# Interface mutations in an antibody Fv against a Bacillaceae DUF664 protein

The target was a DUF664 domain-containing protein from Bacillaceae, possibly a single domain of it: MNMYCQSAFHQLEVVIASLSEIIGQLTEEDMQLRPTRGKYSIGELLAHIATIPAADGYITEGASKEKMERFYETVNMKSKDEILDHLFHNFAQLKAQFEYYTEEELQEETTSWWDVRYTRYEWLVQIVAHMYHHRGQLQAMLVHSYNKDLEVLLFE

The starting antibody Fv was: VH: DVQLVESGGGLVQPGGSRKLSCSASGFTFSKDEMHWVRQAPEKGLEWVAYISNTGLITYYADTVKGRFTISRDDPKNTLFLQMTSLRSEDTAMYYCVREGFDDDGGPVLFWGQGTTLTVSS VL: DIVMTQATSSVPVTPGESVSISCRSSKSLSAIVKQSFLYWFLQRPGQSPQLLIYRASNRGSGVPDRFSGSGSGTAFTLTISRLEAEDVGVYYCMQSFSVPYTFGAGTKLELK

Folding the sequences together gives this model.
């Protein structure tokens, strides 16, 4: 893995480690909290976050809309432990995927089913941004809607 | 000449504590993921713990979760396993295992020689 | 946890023959990465395990070409052609597809 990908995965480890600590401090009852009707509960957001490394791994390979629909049909996370297990598994699989890309493959563009074209490296950069976006969303929901300041270090 | 040398085993009473060490050389320790794997007498292999190359991600077997802590000191090229609340079923040979890639990009899974922990009255 | 099954616990062998060892997983060991996250190790008597095969079919460094791995998905085979006396010991399969990593119970090769 080249050093640019290593740095991106280091930042993914930072977000995943902090998310793991946040999840460890939440109860199963907390997972049902929903700040806004029609939007994510805490549990639904966490399940979405845990899915991102797998889903965006498929997108990096140019997965069709139909492929992504079939993938989402297999996703079912009900508990904190299931969310944690999927988060770690999906991250490990994404890391393995990028360990096998050559420099030439990293520079190749792939097109998402909604017509966004990035190099595989830029897809990795977007995956980092996507995970941090939702960690920020989660933190805002916990702190501002429920006054839950968990004292988790969000950065090293 | 990759080397992994485990130490810190020996005899411990039930409920006791012990810290295992693994000294690494011959590779860039900070780039590789590390594991502890154990083998009870006359038994098969059981994965115990994982730590990422950055040290930020750790994972434990359910049989040791809450009792064991994996850590690494990259400046000293050393992996640790802090064990507490030891039980007789923790009696095993403990192996330090390197997971990484060689210069050609091939996966590496290299095992140390092991250190024996015996938990007995 | 992914259950790894080696159905045969012991195989008596004679040097020069070919032998195959089977391993099955309770779920597929591949997804986006096409290679299966399946490893074979040999543990000779009194020694630590050593890598034979990584990603189901690739020989580890310094491993003789009489060792070969095959299979994908949930079913895997290690084959030893022209078996030598030094090949006795316990053979383990392991998955690294998901934590916790899990091993088969082992298949012991022993001389007749």
């Amino acid at each position: 893995m080249n050093m640019y990908c290593q740095s991106a995965f280091h930042q993914l480890e930072v977000v995943i480690a902090s998310l793991s600590e946040i999840i460890g401090q939440l109860t199963e009852e907390d997972m049902q909290l929903r700040p806004t009707r029609g939007k994510y509960s805490i549990g639904e957001l966490l399940a979405h976050i845990a899915t991102i490394p797998a889903a965006d791994g498929y997108i990096t390979e140019g997965a069709s809309k139909e492929k992504m629909e079939r993938f989402y049909e297999t996703v079912n996370m009900k508990s904190k432990d299931e969310i944690l297990d999927h988060l770690f598994h999906n991250f490990a699989q994404l890391k393995a995927q990028f360990e096998y890309y050559t420099e030439e493959e990293l520079q190749e563009e792939t097109t998402s089913w909604w017509d966004v074209r990035y190099t595989r490296y830029e897809w990795l950069v977007q995956i980092v941004a996507h995970m941090y976006h939702h960690r920020g969303q989660l933190q805002a929901m916990l702190v501002h809607s429920y006054n839950k300041d968990l004292e988790v270090l969000l950065f090293e | 000449d990759v080397q992994l040398v485990e130490s810190g085993g020996g005899l411990v009473q039930p409920g006791g504590s012990r810290k295992l060490s693994c000294s690494a050389s011959g590779f860039t320790f900070s780039k590789d993921e590390m594991h502890w794997v154990r083998q009870a007498p006359e038994k098969g292999l059981e994965w115990v713990a994982y730590i990422s190359n950055t040290g930020l991600i750790t994972y434990y077997a359910d049989t040791v979760k809450g009792r064991f802590t994996i850590s690494r000191d990259d400046p000293k090229n050393t992996l640790f396993l802090q064990m507490t609340s030891l039980r007789s079923e923790d009696t095993a040979m403990y192996y330090c295992v390197r997971e990484g890639f060689d210069d050609d990009g091939g996966p590496v899974l290299f095992w140390g020689q092991g250190t024996t922990l015996t938990v007995s009255s | 946890d992914i259950v790894m099954t080696q159905a045969t616990s012991s195989v008596p062998v004679t040097p020069g023959e070919s032998v195959s060892i089977s391993c099955r997983s309770s779920k597929s060991l591949s997804a986006i990465v096409k290679q299966s996250f399946l490893y074979w190790f040999l543990q000779r008597p009194g020694q630590s395990p050593q890598l034979l095969i990584y990603r189901a079919s690739n020989r580890g460094s310094g491993v003789p070409d009489r060792f070969s791995g095959s299979g994908s998905g949930t079913a895997f085979t290690l084959t030893i052609s022209r078996l030598e006396a030094e090949d006795v010991g316990v053979y383990y399969c392991m998955q690294s597809f998901s934590v916790p990593y899990t091993f088969g119970a082992g298949t012991k090769l022993e001389l007749k």

Residues are numbered sequentially along each chain, not by an antibody scheme. All structures and binding outcomes are predictions, with no experimental measurements behind them.

The site was mostly helical. Heavy-chain CDR-H2 lay against target His10, Glu13, Val14, Ile16 and Phe88, while heavy-chain Glu33 formed a salt bridge with target Lys95. The light-chain loops covered the target from His89 to Tyr100 and reached its Gly57 and Tyr58. Each mutant was compared with its parent, the best design up to that point.

## 1. Heavy-chain Ser52→Tyr / light-chain Ile32→Met

Ser52 donated or accepted a hydrogen bond at target Glu13, and Ile32 rested against target Gly57, Tyr58 and Gln97. The calculation strongly disfavored this mutant, and it was discarded. No reliable binding arrangement emerged. A bulky tyrosine may not fit where serine met the glutamate, although the methionine could also have contributed.

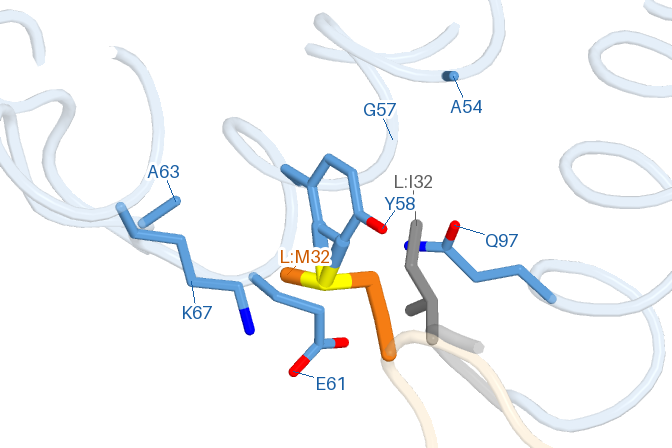
Light-chain Ile32→Met near target Gly57, Tyr58 and Gln97, with the old side chain gray, the new one orange and target residues blue. The close-ups each come from a single predicted structure, whose polar contacts are dashed; the text goes by what most predictions agree on, which may be fewer bonds.

## 2. Light-chain Lys34→Gly / Ser98→His

Lys34 had no persistent target contact, and Ser98 only grazed target His89. The mutant was a better predicted binder and became the parent. His98 hydrogen-bonded to target Asp85 and leaned against His89, while Gly34 brushed target Tyr100. An imidazole offers more reach and surface than serine, but neither mutation could be credited alone.

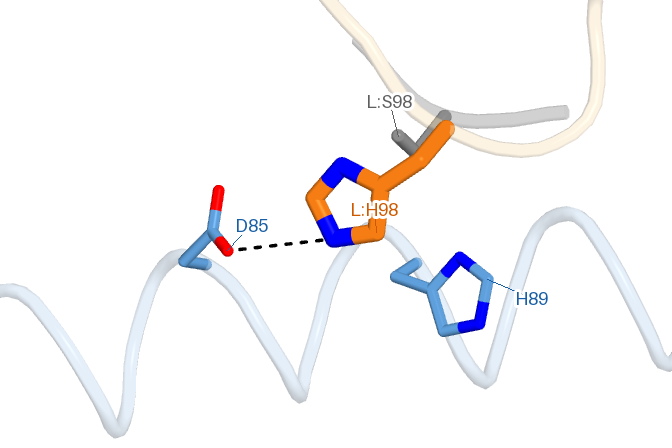
Light-chain Ser98→His with target Asp85 and His89.

## 3. Heavy-chain Leu56→Lys / light-chain Val99→Tyr

Leu56 lay against target Glu13 and Val14, and Val99 against target Phe88. Replacing both gave a far poorer predicted binder, so the parent was kept. Lys56 formed a salt bridge with target Glu156, but Tyr99 found no stable contact, and heavy-chain Ile57 left target Ile16. The charge pair apparently could not offset the lost hydrophobic packing.

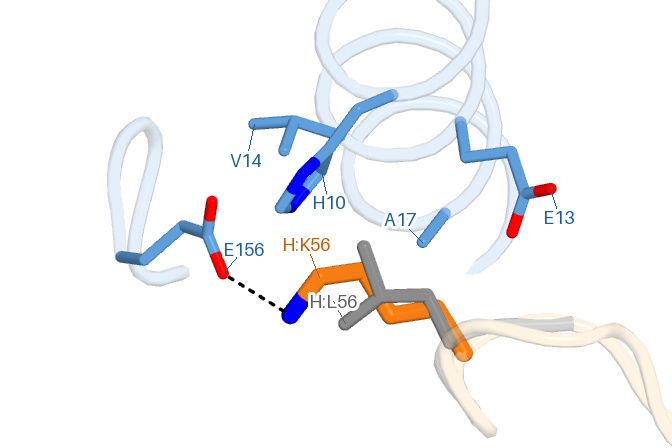
Heavy-chain Leu56→Lys with target Glu13, Val14 and Glu156.

## 4. Light-chain Ile32→Val / His98→Ser

Ile32 contacted target Gly57, Tyr58, Glu61 and Gln97, while His98 engaged target Asp85 and His89. Predicted binding was essentially unchanged, and the parent stayed. Val32 retained target Tyr58 and Gln97, whereas Ser98 merely brushed His89. The histidine's hydrogen bond therefore seemed dispensable here, and light-chain Gly34 may have contributed to the earlier gain.

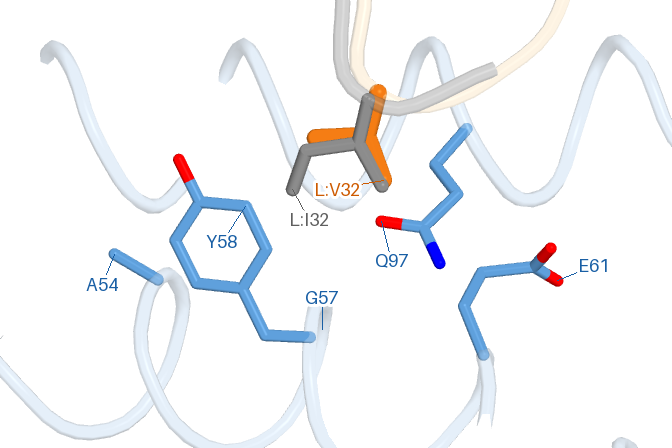
Light-chain Ile32→Val with target Gly57, Tyr58, Glu61 and Gln97.

## 5. Light-chain Ile32→Ala / Phe97→Leu

Ile32 covered the patch around target Tyr58. Phe97 lay against target His89 and Gln93 and hydrogen-bonded to both through its backbone. This pair was strongly disfavored by the calculation and dropped. Ala32 reached only Tyr58, and Leu97 touched Gln93 without those hydrogen bonds. Light-chain Phe37 also lost Gln93, and heavy-chain Glu33 approached the like-charged target Glu99. Shrinking both side chains probably unsettled the interface.

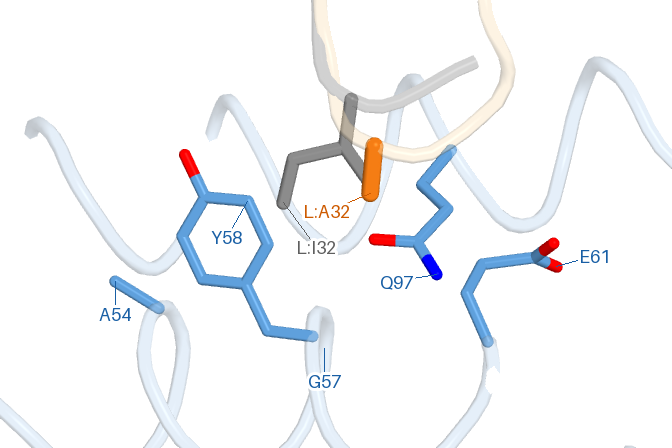
Light-chain Ile32→Ala with target Gly57, Tyr58, Glu61 and Gln97.

## 6. Heavy-chain Leu56→Met / light-chain Val33→Asp

Leu56 touched target Glu13 and Val14, and Val33 sat among target Glu61, Gln97, Tyr100 and Tyr101. The mutant, a much poorer predicted binder, was not retained. Met56 added contact with target His10 and Glu156, but Asp33 disengaged and light-chain Ile32 lost target Gln97. The aspartate was the likelier cause, since burying a carboxylate beside a glutamate is costly.

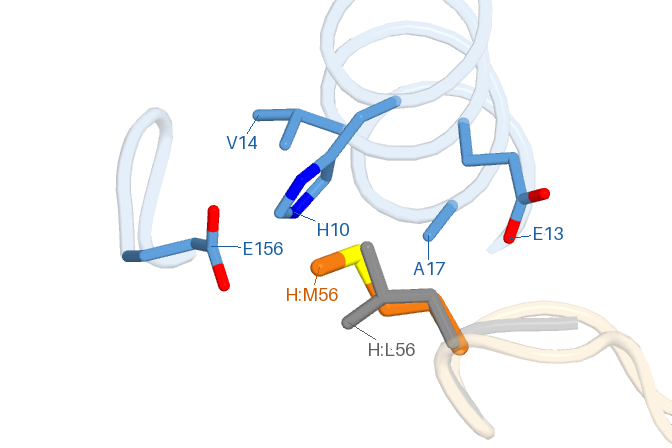
Heavy-chain Leu56→Met with target His10, Glu13, Val14 and Glu156.

## 7. Heavy-chain Ile57→Leu / light-chain Phe97→Tyr

Ile57 contacted target Glu13, Ile16 and Phe88, while Phe97 engaged target His89 and Gln93. The calculation favored the mutant, which became the parent. Leu57 additionally reached target Ala17 and Phe91, and Tyr97 preserved the phenylalanine's contacts. Heavy-chain Tyr59 lost its hydrogen bond to target Asp85. Leucine branches farther from the backbone than isoleucine and may have filled this hydrophobic patch better.

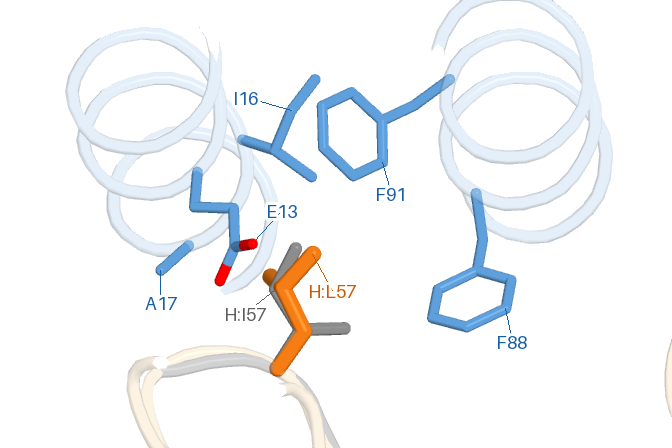
Heavy-chain Ile57→Leu with target Ile16, Ala17, Phe88 and Phe91.

## 8. Heavy-chain Leu57→Lys / light-chain Val33→Ser

Leu57 occupied the patch around target Ile16 and Phe88, and Val33 adjoined target Tyr100 and Tyr101. Predicted binding fell sharply, leaving the parent in place. The Fv adopted a different pose in which neither new residue held a lasting contact. Polar side chains had probably removed hydrophobic anchors from both chains at once.

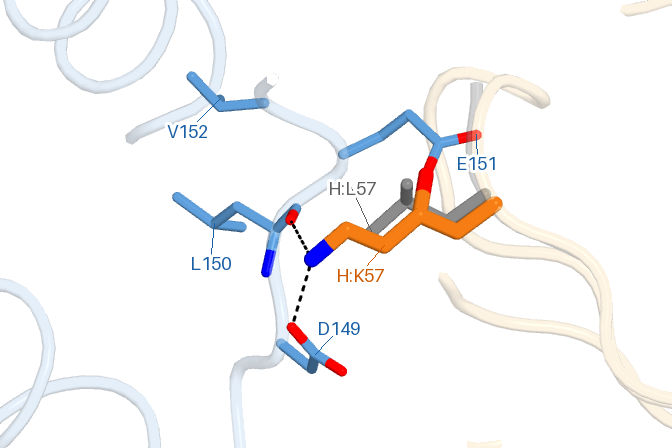
Heavy-chain Leu57→Lys near target Asp149, Leu150, Glu151 and Val152, with the parent superimposed on the new pose.

## 9. Heavy-chain Leu57→Ile / light-chain Ser30→Thr

Leu57 contacted target Glu13, Ile16, Ala17, Phe88 and Phe91, whereas Ser30 had no regular target partner. The result was a far poorer predicted binder and was discarded. Ile57 no longer reached Phe91, and Thr30 remained unengaged. Light-chain contacts with target Asp85, Gln93 and Gln97 were also lost. This was consistent with a preference for leucine, although threonine may have disturbed CDR-L1.

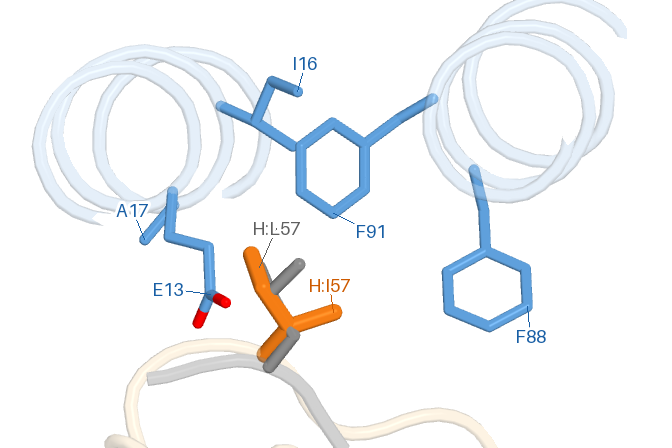
Heavy-chain Leu57→Ile with target Ile16, Ala17, Phe88 and Phe91.

## 10. Light-chain Gly34→Met / Phe37→Val

Gly34 skimmed target Tyr100, and Phe37 lay across target Gln93 and Ala96. The mutant was disfavored by the calculation and set aside. Met34 settled against Ala96 and Tyr100, but Val37 lost touch with the target. Valine was probably too short to replace the ring, and the methionine's contacts did not compensate.

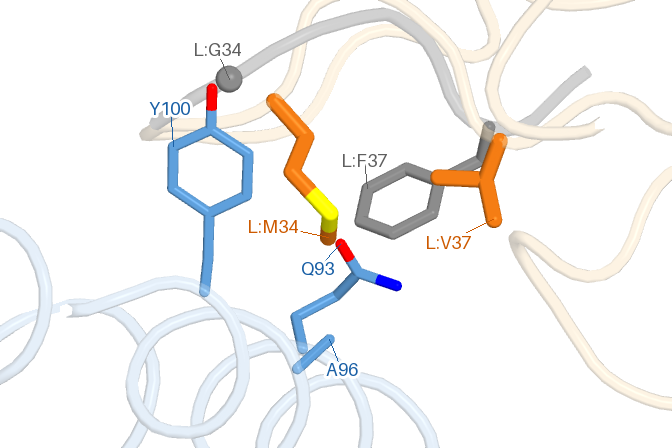
Light-chain Gly34→Met / Phe37→Val with target Gln93, Ala96 and Tyr100.

## 11. Light-chain Gly34→Met / Tyr97→Thr

Gly34 had marginal contact with target Tyr100, while Tyr97 rested against target His89 and Gln93. The calculation strongly disfavored this combination, and the parent remained. Thr97 kept the backbone hydrogen bonds but lost the packing, Met34 was unengaged, and light-chain His98 lost its bond to target Asp85. Together with the earlier leucine, this suggested that light-chain position 97 benefited from an aromatic ring.

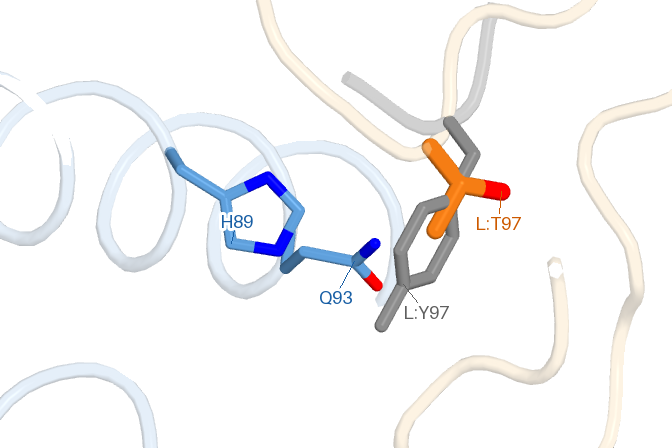
Light-chain Tyr97→Thr with target His89 and Gln93.

## 12. Heavy-chain Asn53→Arg / Leu56→Ile

Asn53 hydrogen-bonded to target Lys95, and Leu56 touched target Glu13, Val14 and Glu156. A poorer predicted binder resulted and was not carried forward. Arg53 only grazed target Gln6, and Ile56 lost Glu156. Arginine is a poor partner for a positively charged lysine, which may explain part of the decline.

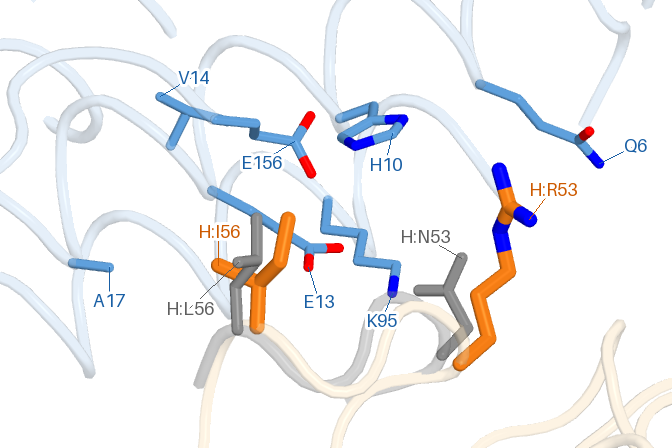
Heavy-chain Asn53→Arg / Leu56→Ile with target Gln6, Glu13, Val14, Lys95 and Glu156.

## 13. Heavy-chain Glu33→Asp / light-chain Ala31→Gly

Glu33 formed the salt bridge with target Lys95, and Ala31 made no sustained contact. Favored by the calculation, this mutant became the parent. Asp33 kept the bridge, and Gly31 brushed target Gln93. Light-chain Gln35 and Arg55 gained target Tyr100 and light-chain Ile32 gained target Gly57, although neighboring Val33 lost target Gln97. The shorter acid or a more flexible CDR-L1 may have improved the fit.

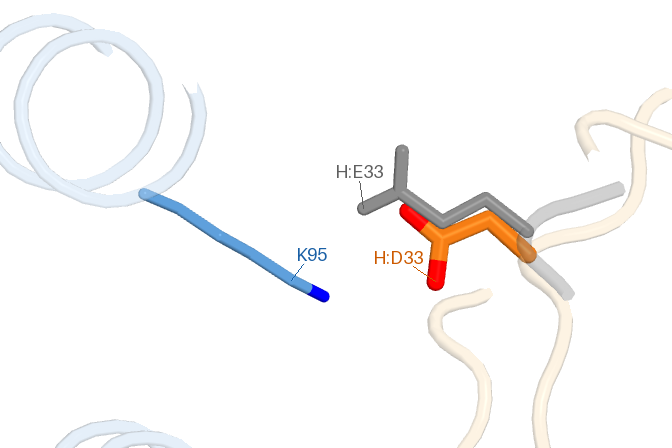
Heavy-chain Glu33→Asp with target Lys95.

## 14. Heavy-chain Tyr59→Val / light-chain Arg55→Leu

Tyr59 lay against target Phe88, and Arg55 against target Tyr100. The calculation showed no clear preference, so the parent was kept. Both replacements preserved these contacts, and light-chain Val33 regained target Gln97. Nonpolar surface seemed sufficient here, without the ring or the charge.

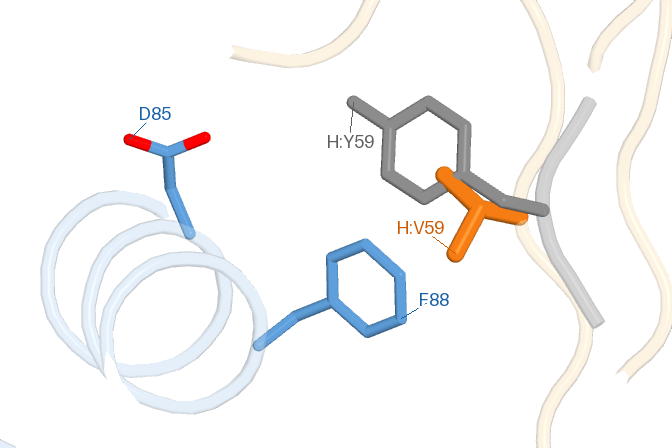
Heavy-chain Tyr59→Val with target Asp85 and Phe88.

## 15. Heavy-chain Gly105→Gln / light-chain Ile32→Asn

Gly105, in CDR-H3, just reached target Glu99, while Ile32 contacted target Gly57, Tyr58 and Gln97. Predicted binding was about the same, and the mutations were not adopted. Gln105 had no stable partner. Asn32 gave up Gly57 and Tyr58 but hydrogen-bonded to Gln97, which may have balanced the lost packing.

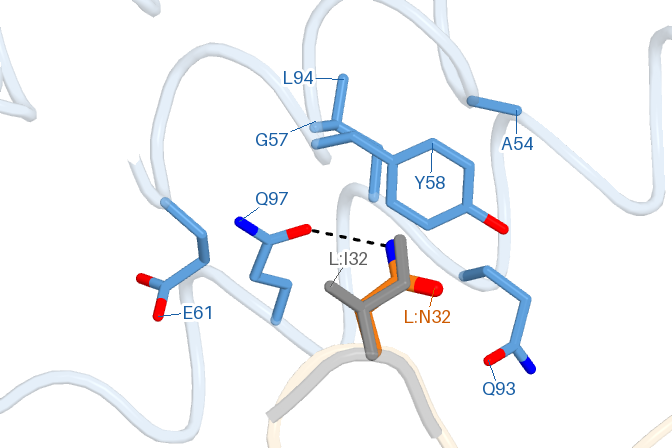
Light-chain Ile32→Asn with target Gly57, Tyr58 and Gln97.

## Final design and interface preferences

Mutant 13 was the best design and a far better predicted binder than the start, with a confidently modelled interface. It carried heavy-chain Glu33→Asp / Ile57→Leu and light-chain Ala31→Gly / Lys34→Gly / Phe97→Tyr / Ser98→His.

Its sequence was: VH: DVQLVESGGGLVQPGGSRKLSCSASGFTFSKDDMHWVRQAPEKGLEWVAYISNTGLLTYYADTVKGRFTISRDDPKNTLFLQMTSLRSEDTAMYYCVREGFDDDGGPVLFWGQGTTLTVSS VL: DIVMTQATSSVPVTPGESVSISCRSSKSLSGIVGQSFLYWFLQRPGQSPQLLIYRASNRGSGVPDRFSGSGSGTAFTLTISRLEAEDVGVYYCMQSYHVPYTFGAGTKLELK

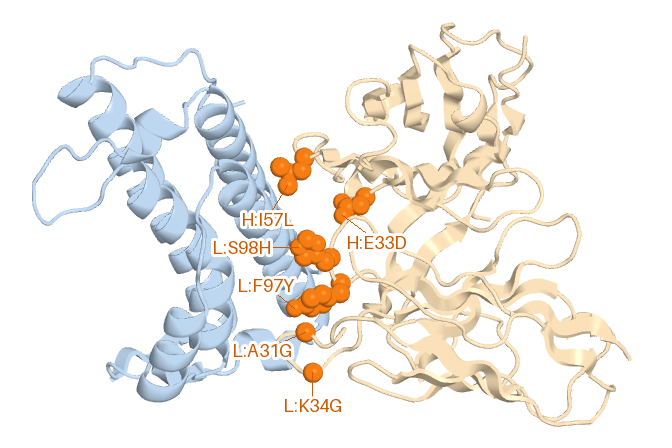
The final complex, with the target pale blue, the binder pale orange and side chains that differ from the start as orange spheres.

Because mutations came in pairs, preferences at single positions remain inferences. In the heavy chain, the predictions favored leucine at 57 against target Ile16, Phe88 and Phe91, with another leucine at 56. They also favored heavy-chain Asp33 and Asn53 facing target Lys95, and small hydroxyl residues retained at 52 and 54 beside target Glu13.

In the light chain, they favored aromatic rings at 37 and 97 around target Gln93, a hydrophobic valine at 33, and glycines at 31 and 34. Light-chain positions 32, 55 and 98 and heavy-chain position 59 tolerated some variation. The changes to avoid, by these predictions, were polar or charged residues at heavy-chain 57 or light-chain 33, loss of the light-chain rings, and bulky replacements at heavy-chain 52 and 53 or light-chain 99.